An arginine on one of the target's helices is the landmark of this site, offering a positive charge right beside an exposed phenylalanine. The target is an R3H domain-containing protein from Candidatus Blackburnbacteria, possibly just one domain of it, and the binder is a nanobody. All structures and binding effects here come from prediction, not lab tests.

Target sequence: MAVSTKAGKIPNAPKAGGALTAEVTKDQAEELLELVGIDGTVDVTEDKENGFVNVQIETEQAGVLIGHRGETLSSFQTILRQIAFNRLGEAANILVNVGDWKSKREETLRNIAQTAVGKARNTGVAQHIYDLTPAERRFVHILLTDESEIVAESEGEGRERHLVIKLIQ

Starting nanobody: EVQLVESGGGLVQAGESLRLSCAASGSLSRFWEYGWYRQPPGKQREGVAAIDSDGATYYAESVKGRFAISKANAKNTVYLQMNSLRPEDTAVYYCKVGRFGIGYWGQGTQVTVSS

Predicted complex (target, then binder):
Amino acid sequence: MAVSTKAGKIPNAPKAGGALTAEVTKDQAEELLELVGIDGTVDVTEDKENGFVNVQIETEQAGVLIGHRGETLSSFQTILRQIAFNRLGEAANILVNVGDWKSKREETLRNIAQTAVGKARNTGVAQHIYDLTPAERRFVHILLTDESEIVAESEGEGRERHLVIKLIQ
Amino acid sequence: EVQLVESGGGLVQAGESLRLSCAASGSLSRFWEYGWYRQPPGKQREGVAAIDSDGATYYAESVKGRFAISKANAKNTVYLQMNSLRPEDTAVYYCKVGRFGIGYWGQGTQVTVSS
Repeated sequence: MAVSTKAGKIPNAPKAGGALTAEVTKDQAEELLELVGIDGTVDVTEDKENGFVNVQIETEQAGVLIGHRGETLSSFQTILRQIAFNRLGEAANILVNVGDWKSKREETLRNIAQTAVGKARNTGVAQHIYDLTPAERRFVHILLTDESEIVAESEGEGRERHLVIKLIQ
Repeated sequence: EVQLVESGGGLVQAGESLRLSCAASGSLSRFWEYGWYRQPPGKQREGVAAIDSDGATYYAESVKGRFAISKANAKNTVYLQMNSLRPEDTAVYYCKVGRFGIGYWGQGTQVTVSS
């Protein structure tokens, strides 16, 4: 008897997007905004290449919704994902942004990462980047996949978990 | 590319516990999304528990407080601790891990809970 090791399709699997369309996600995000007292507009698009549902919020209350270093926005996103999980039985890839927060944060992370790569190349000494969220560490990982001779690894636990950028020896 | 093998299923009495394991053939730290799903007899597969890319955990309402998902990167293993099992928990349980919207599934392990 051969054990199937093929990853991928299993018949009758719930389809992500079957009940979680852009329309449903927009309705859910609008309801959550109303519950937390934020007046804004919501635009939802699918990123089919990477399998995400992007929720864009515009509001004059951006600071309240973003919170300290984006912590409030992260909680908002987690709530939407929990609602989607309850509905579909899968953790949905919902990404939430407010105004230009994400693009500005990504630019900051690029600069931090490029500085660390430059120092690692020039000195041969591993560089440590602290105070990144799990999602931000993932973004830097992705950003650095095309850098030759560089590896990025997460080290530590809890608050001490951080990113290490070093040359491949 | 990655292979997943579930284990720990079996026949148990209602009220007992089981711990399912999902061993990955490669480093589990390369994946950012983890989940357990189940297919009860004659029903569609449903989500049981998940860890998303930000490390948050999610549970189906029917298992909250009874089941716990975890992972141990050092052992390349994802776990599902199932406590206070009920006959309606009878199903084939599947492990899934993923990265960038690409998911890998195990072959499943049978859990049967008798009354």

Numbering is sequential along each chain, with no antibody scheme. That arginine is target R81, and the phenylalanine is F85. At the start, binder D52 and D54 form salt bridges with R81, D54 and S53 engage target R138, and binder A50 and Y58 rest against F85. Mutations are always in the binder, and "the parent" is the best design so far.

## Design 1: Y58V/G103L

If the binder is given Y58V/G103L, it is predicted to bind far worse, and no reliable pose emerges. In the parent, CDR2's Y58 lies across target T78, R81, Q82 and F85, while CDR3's G103 only grazes target G8. Valine is probably too short to cover that helix face, though the new leucine could also contribute.

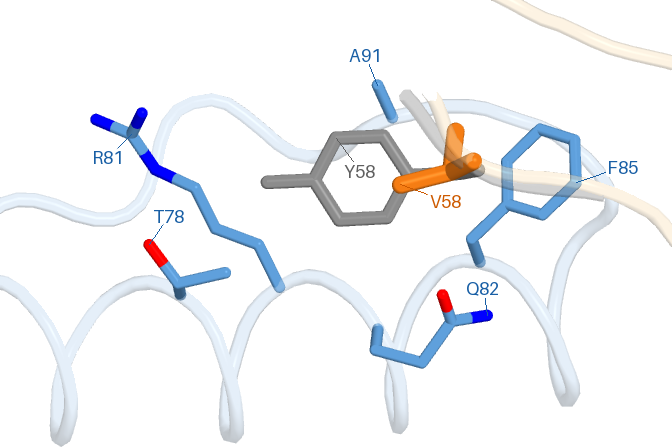
Y58V overlaid on the parent's pose near target T78, R81, Q82 and F85, with the old side chain gray, the new one orange and target residues blue. The close-ups each come from a single predicted structure, whose polar contacts are dashed; the discussion ignores those that don't recur across predictions.

## Design 2: D52E/Y58N

In the modelling, D52E/Y58N appears to compromise binding severely. The pose is too uncertain to read new contacts from. Glutamate keeps the charge that CDR2's D52 offers target R81 but moves it one carbon farther out, and asparagine gives up Y58's broad ring. Either could be responsible.

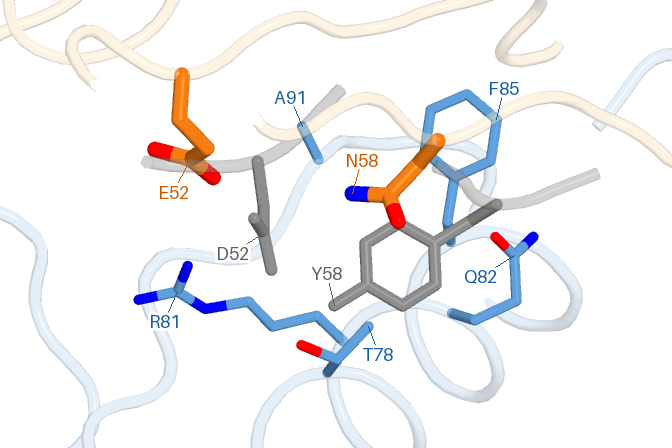
D52E and Y58N near target T78, R81, Q82 and F85.

## Design 3: Y59F/K96E/G101I

The predicted verdict on Y59F/K96E/G101I is a large loss, with no trustworthy pose. CDR3's K96 forms a salt bridge with target E90 in the parent, so putting an acid there plausibly turns attraction into repulsion. The other mutations aren't cleared, although CDR2's Y59 only skims target Q82, F85 and N86, and CDR3's G101 does the same at target N50 and N93.

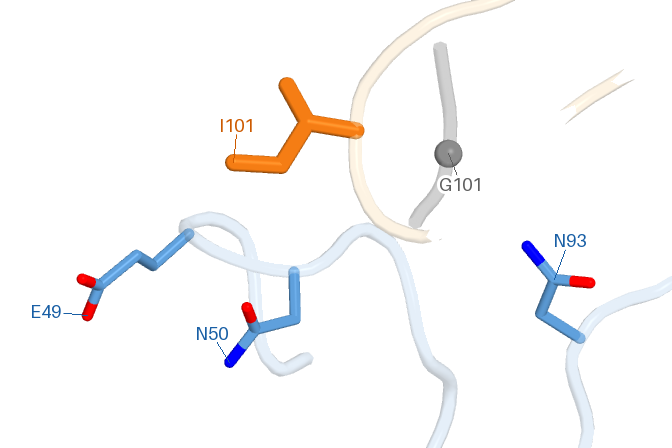
G101I overlaid on the parent's pose near target E49, N50 and N93.

## Design 4: D52Q/D54L/Y58V

Note that D52Q/D54L/Y58V is expected to weaken the complex greatly. The model can't place this binder with confidence. It loses both CDR2 charges facing target R81, including the one that also pairs with R138, along with the Y58 ring. Leucine also can't replace D54's hydrogen bond to target Q77, so there are several likely causes.

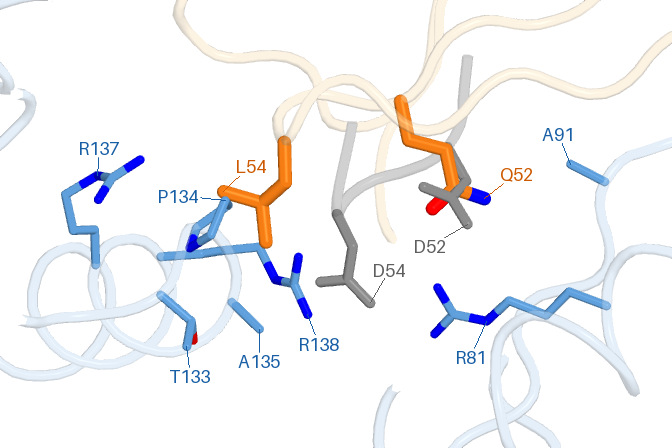
D52Q and D54L overlaid on the parent's pose near target R81, P134, A135 and R138.

## Design 5: G55E

Give the binder G55E and it is predicted to bind better. CDR2's G55 has no lasting target contact, whereas the glutamate reaches target P134. The pose shifts, with binder F100 gaining target F52 and binder Q107 leaving target V3. The added surface may help, and an acid should suit this arginine-rich neighborhood, though no new salt bridge appears. G55E joins the parent.

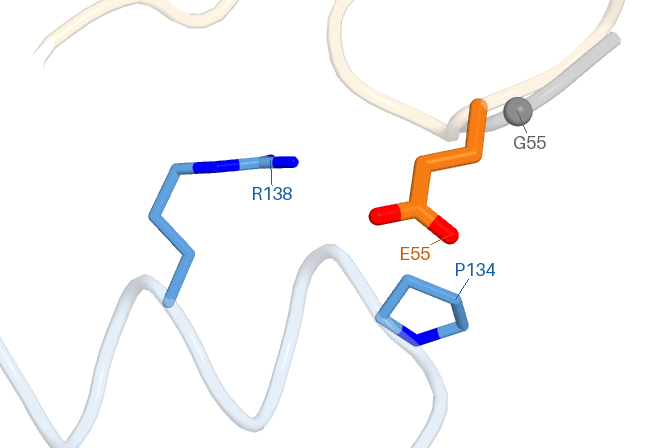
G55E beside target P134 and R138.

## Design 6: W32R/D54I/Y59G

Computationally, W32R/D54I/Y59G appears to damage binding badly, leaving no dependable pose. CDR1's W32 rests against target R138 in the parent, so an arginine there could meet a like charge. Isoleucine removes D54's bonds to target Q77 and R81, and glycine at lightly contacting Y59 may loosen the backbone. These effects can't be separated.

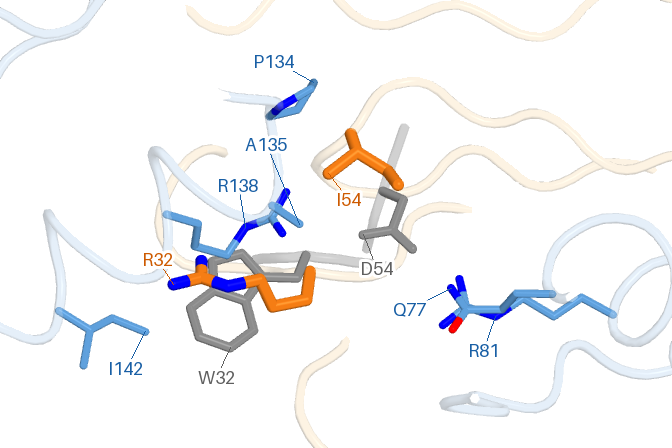
W32R and D54I overlaid on the parent's pose near target Q77, R81, R138 and I142.

## Design 7: Y34V/T57I

For Y34V/T57I, the computed verdict is neutral. CDR1 position 34 has no persistent target contact with either residue, and CDR2 position 57 just brushes target Q82 both ways. The pose moves, taking binder W32 off target R138 and binder F100 off target F52, which suggests those contacts are dispensable. The parent stays.

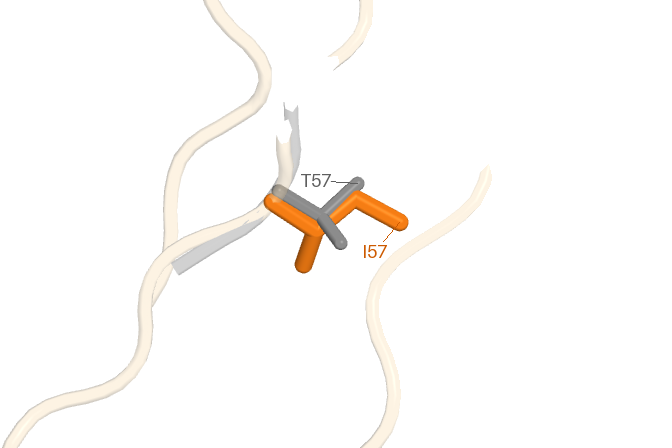
T57I, with no target residue close enough to draw.

## Design 8: G98S/F100G

G98S/F100G is expected to leave the complex about as strong as before. In CDR3, position 98 stays clear of the target, while removing the F100 ring reduces its contact with target N50 and F52 to a light touch on N50. In the shifted pose, binder R45 meets target A13 and binder W32 leaves R138. The ring seems expendable, but the parent is kept.

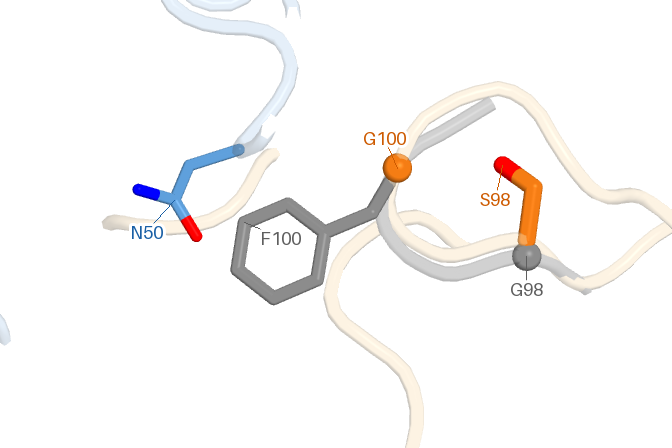
F100G and G98S near target N50, with the parent overlaid on the new pose.

## Design 9: D54E/Y58I/F100L

With D54E/Y58I/F100L, the binder is expected to bind far worse, and its placement becomes uncertain. Since F100 can lose its ring without an overall penalty, suspicion falls mainly on CDR2. Glutamate may overshoot the spot where D54 meets target Q77 and R81, and isoleucine lacks Y58's flat surface. A leucine at 100 could still bring problems of its own.

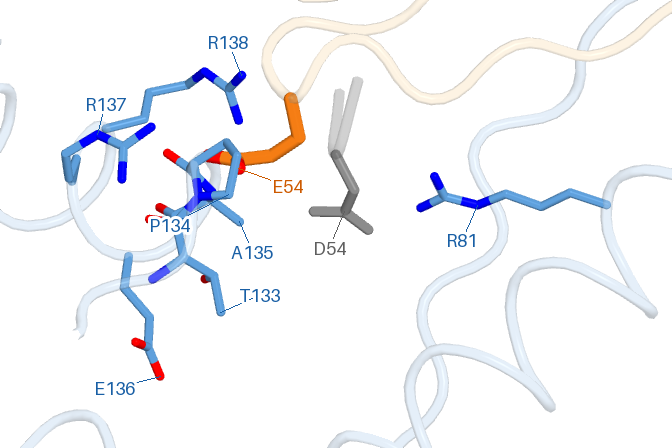
D54E overlaid on the parent's pose near target R81, P134, R137 and R138.

## Design 10: D52E/Y59F

In the prediction, D52E/Y59F appears to cut binding sharply. No convincing pose remains. Parent D52 both lies against target R81 and pairs with its charge, while Y59 is peripheral and loses only a hydroxyl. My inference is that this salt bridge needs the shorter acid, though neither mutation is tested alone.

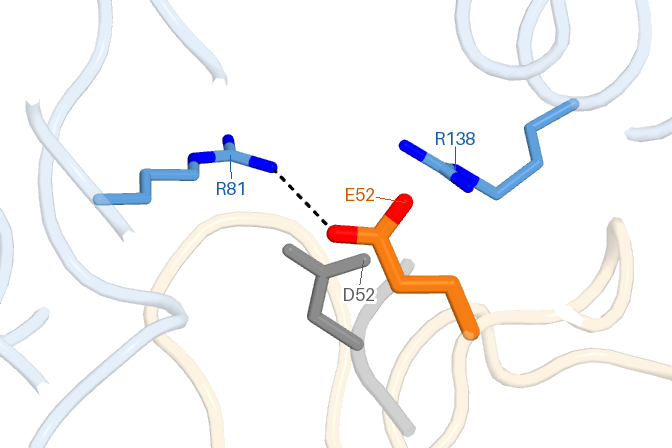
D52E near target R81 and R138.

## Design 11: Y34V/T57I/F100G

The modelled verdict on Y34V/T57I/F100G is a gain. V34 remains off the target, I57 still grazes target Q82, and G100 trades the ring's contacts with target N50 and F52 for a faint touch on E49 and N50. Binder W32 moves from target R138 to N93.

Only F100G separates this from design 7, so it helps in this background, despite being part of a neutral pair in design 8. Perhaps a smaller CDR3 lets W32 settle against the target loop. All three mutations carry forward.

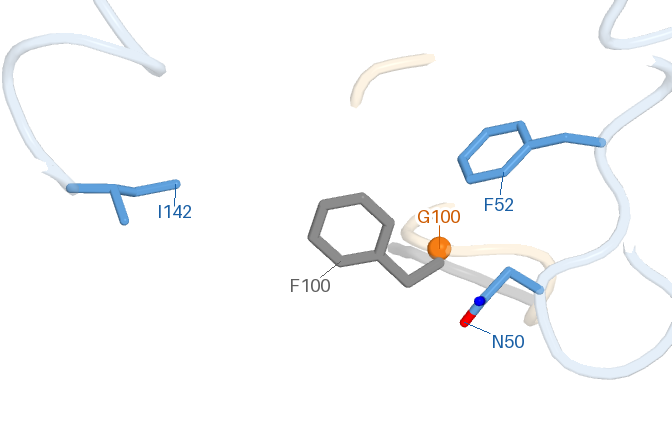
F100G near target N50, F52 and I142.

## Design 12: E55R/G100L

Note that E55R/G100L is expected to weaken the complex substantially, with no credible pose. Replacing E55, which sits against target P134, puts a positive charge near the target's arginines, where repulsion is plausible. Leucine also restores bulk where G100 skims target E49 and N50. Both undo features of earlier gains, so the blame can't be assigned.

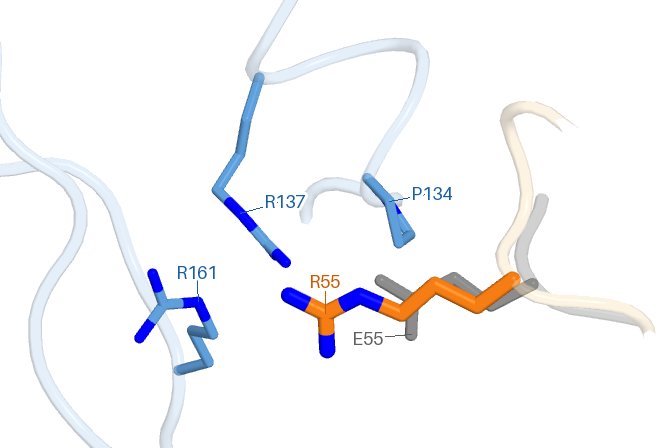
E55R near target P134, R137 and R161.

## Design 13: E33R/Y59L

If the binder carries E33R/Y59L, it is predicted to bind much worse. In CDR1, R33 keeps E33's contact with target A91 and adds packing and a hydrogen bond with N93. The pose shifts, and position 59 loses a backbone hydrogen bond to target Q82, retaining only glancing contacts with Q82, F85 and N86. The contacts don't readily explain so large a drop, and an added hydrogen bond evidently guarantees nothing.

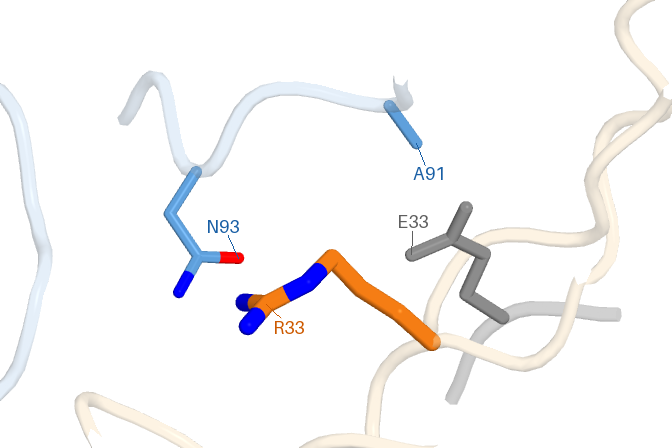
E33R beside target A91 and N93.

## Design 14: W32L/D52E

As modelled, W32L/D52E appears to undermine binding heavily, and the pose can't be trusted. Leucine offers target N93 less surface than W32 does, and glutamate again lengthens the acid paired with target R81. D52E has now accompanied large losses with different partners, which strengthens the case against it without clearing W32L.

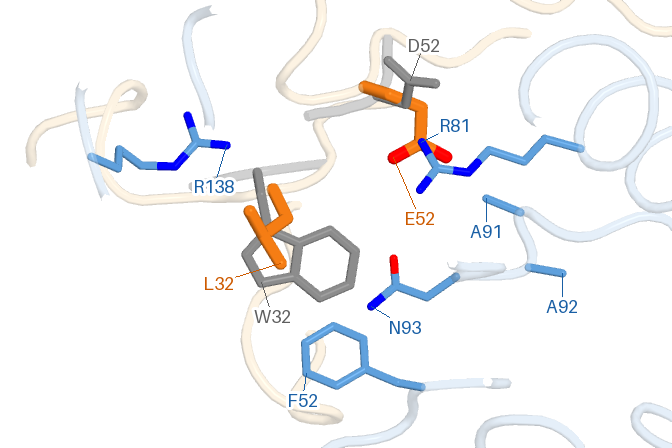
W32L and D52E overlaid on the parent's pose near target R81, A91, N93 and R138.

## Design 15: G98S/G103S

For G98S/G103S, the predicted verdict is a gain. Neither CDR3 position holds a target contact before or after, so the contacts don't explain it. Serine is less flexible than glycine and may steady the loop, but that is a guess, and neither mutation is isolated. Both join the parent.

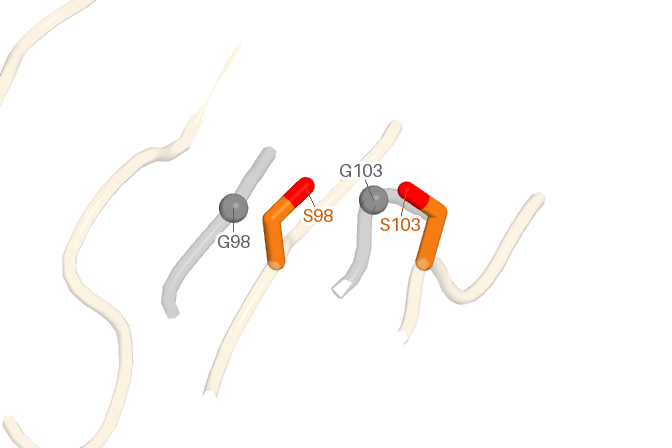
G98S and G103S, with no target residue close enough to draw.

## Design 16: A50V

A50V is expected to weaken the complex. CDR2's A50 sits against target F85, and valine keeps that contact while also reaching target A91. However, the pose shifts, pulling binder W32 off target N93 and binder E33 off A91. The branched side chain probably acts as a wedge in a space sized for alanine.

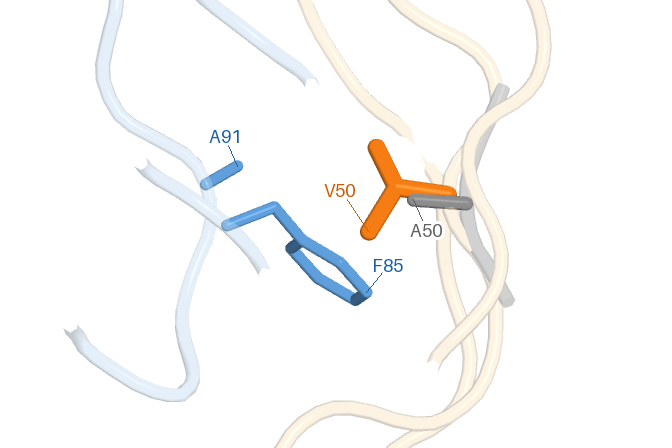
A50V beside target F85 and A91.

## Design 17: Y59I

Give the binder Y59I and it is predicted to bind about the same. In this parent, Y59 only brushes target Q82, F85 and N86, and isoleucine stays in light contact with the last two. The ring seems unnecessary here, hinting that the accompanying mutations mattered more in earlier losses involving this position. The parent is retained.

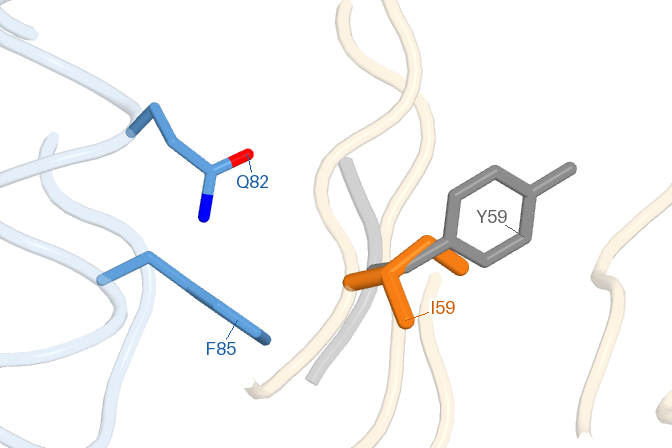
Y59I near target Q82 and F85.

## The final design and what the target wants

The best overall is design 15, which carries Y34V/G55E/T57I/G98S/F100G/G103S. It is predicted to bind far better than the start, with moderate confidence in the modelled interface.

Final sequence: EVQLVESGGGLVQAGESLRLSCAASGSLSRFWEVGWYRQPPGKQREGVAAIDSDEAIYYAESVKGRFAISKANAKNTVYLQMNSLRPEDTAVYYCKVSRGGISYWGQGTQVTVSS

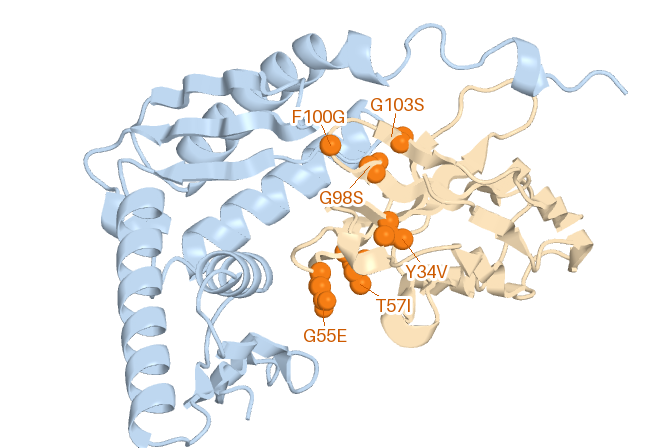
The whole final complex, with the target pale blue, the binder pale orange and side chains that differ from the start as orange spheres.

The predictions favor keeping the CDR2 core. Binder D52 and D54 supply short acids for target R81, with D54 and the hydrogen-bonding S53 also holding R138. Y58 provides a broad aromatic face for target R81, Q82 and F85. Every design altering 52, 54 or 58 is predicted to bind far worse, although each includes other mutations. Single mutations give cleaner evidence nearby, favoring glutamate over glycine at 55 and alanine over valine at 50.

The other anchor is the target loop from G89 to N93. Binder W32 lays its large ring against A91, A92 and N93, and E33 touches A91. From the framework, Y37 contacts target E90 and hydrogen-bonds to the A91 backbone, while G47 pairs backbone to backbone with target G89. In CDR3, the predictions lean toward small residues, with glycine at 100 and serines at 98 and 103, while CDR2 position 59 tolerates isoleucine.

They argue against lengthening or neutralizing the aspartates, shrinking Y58 and crowding target F85. More tentatively, they discourage positive charge near the target's arginines and an acid facing its E90.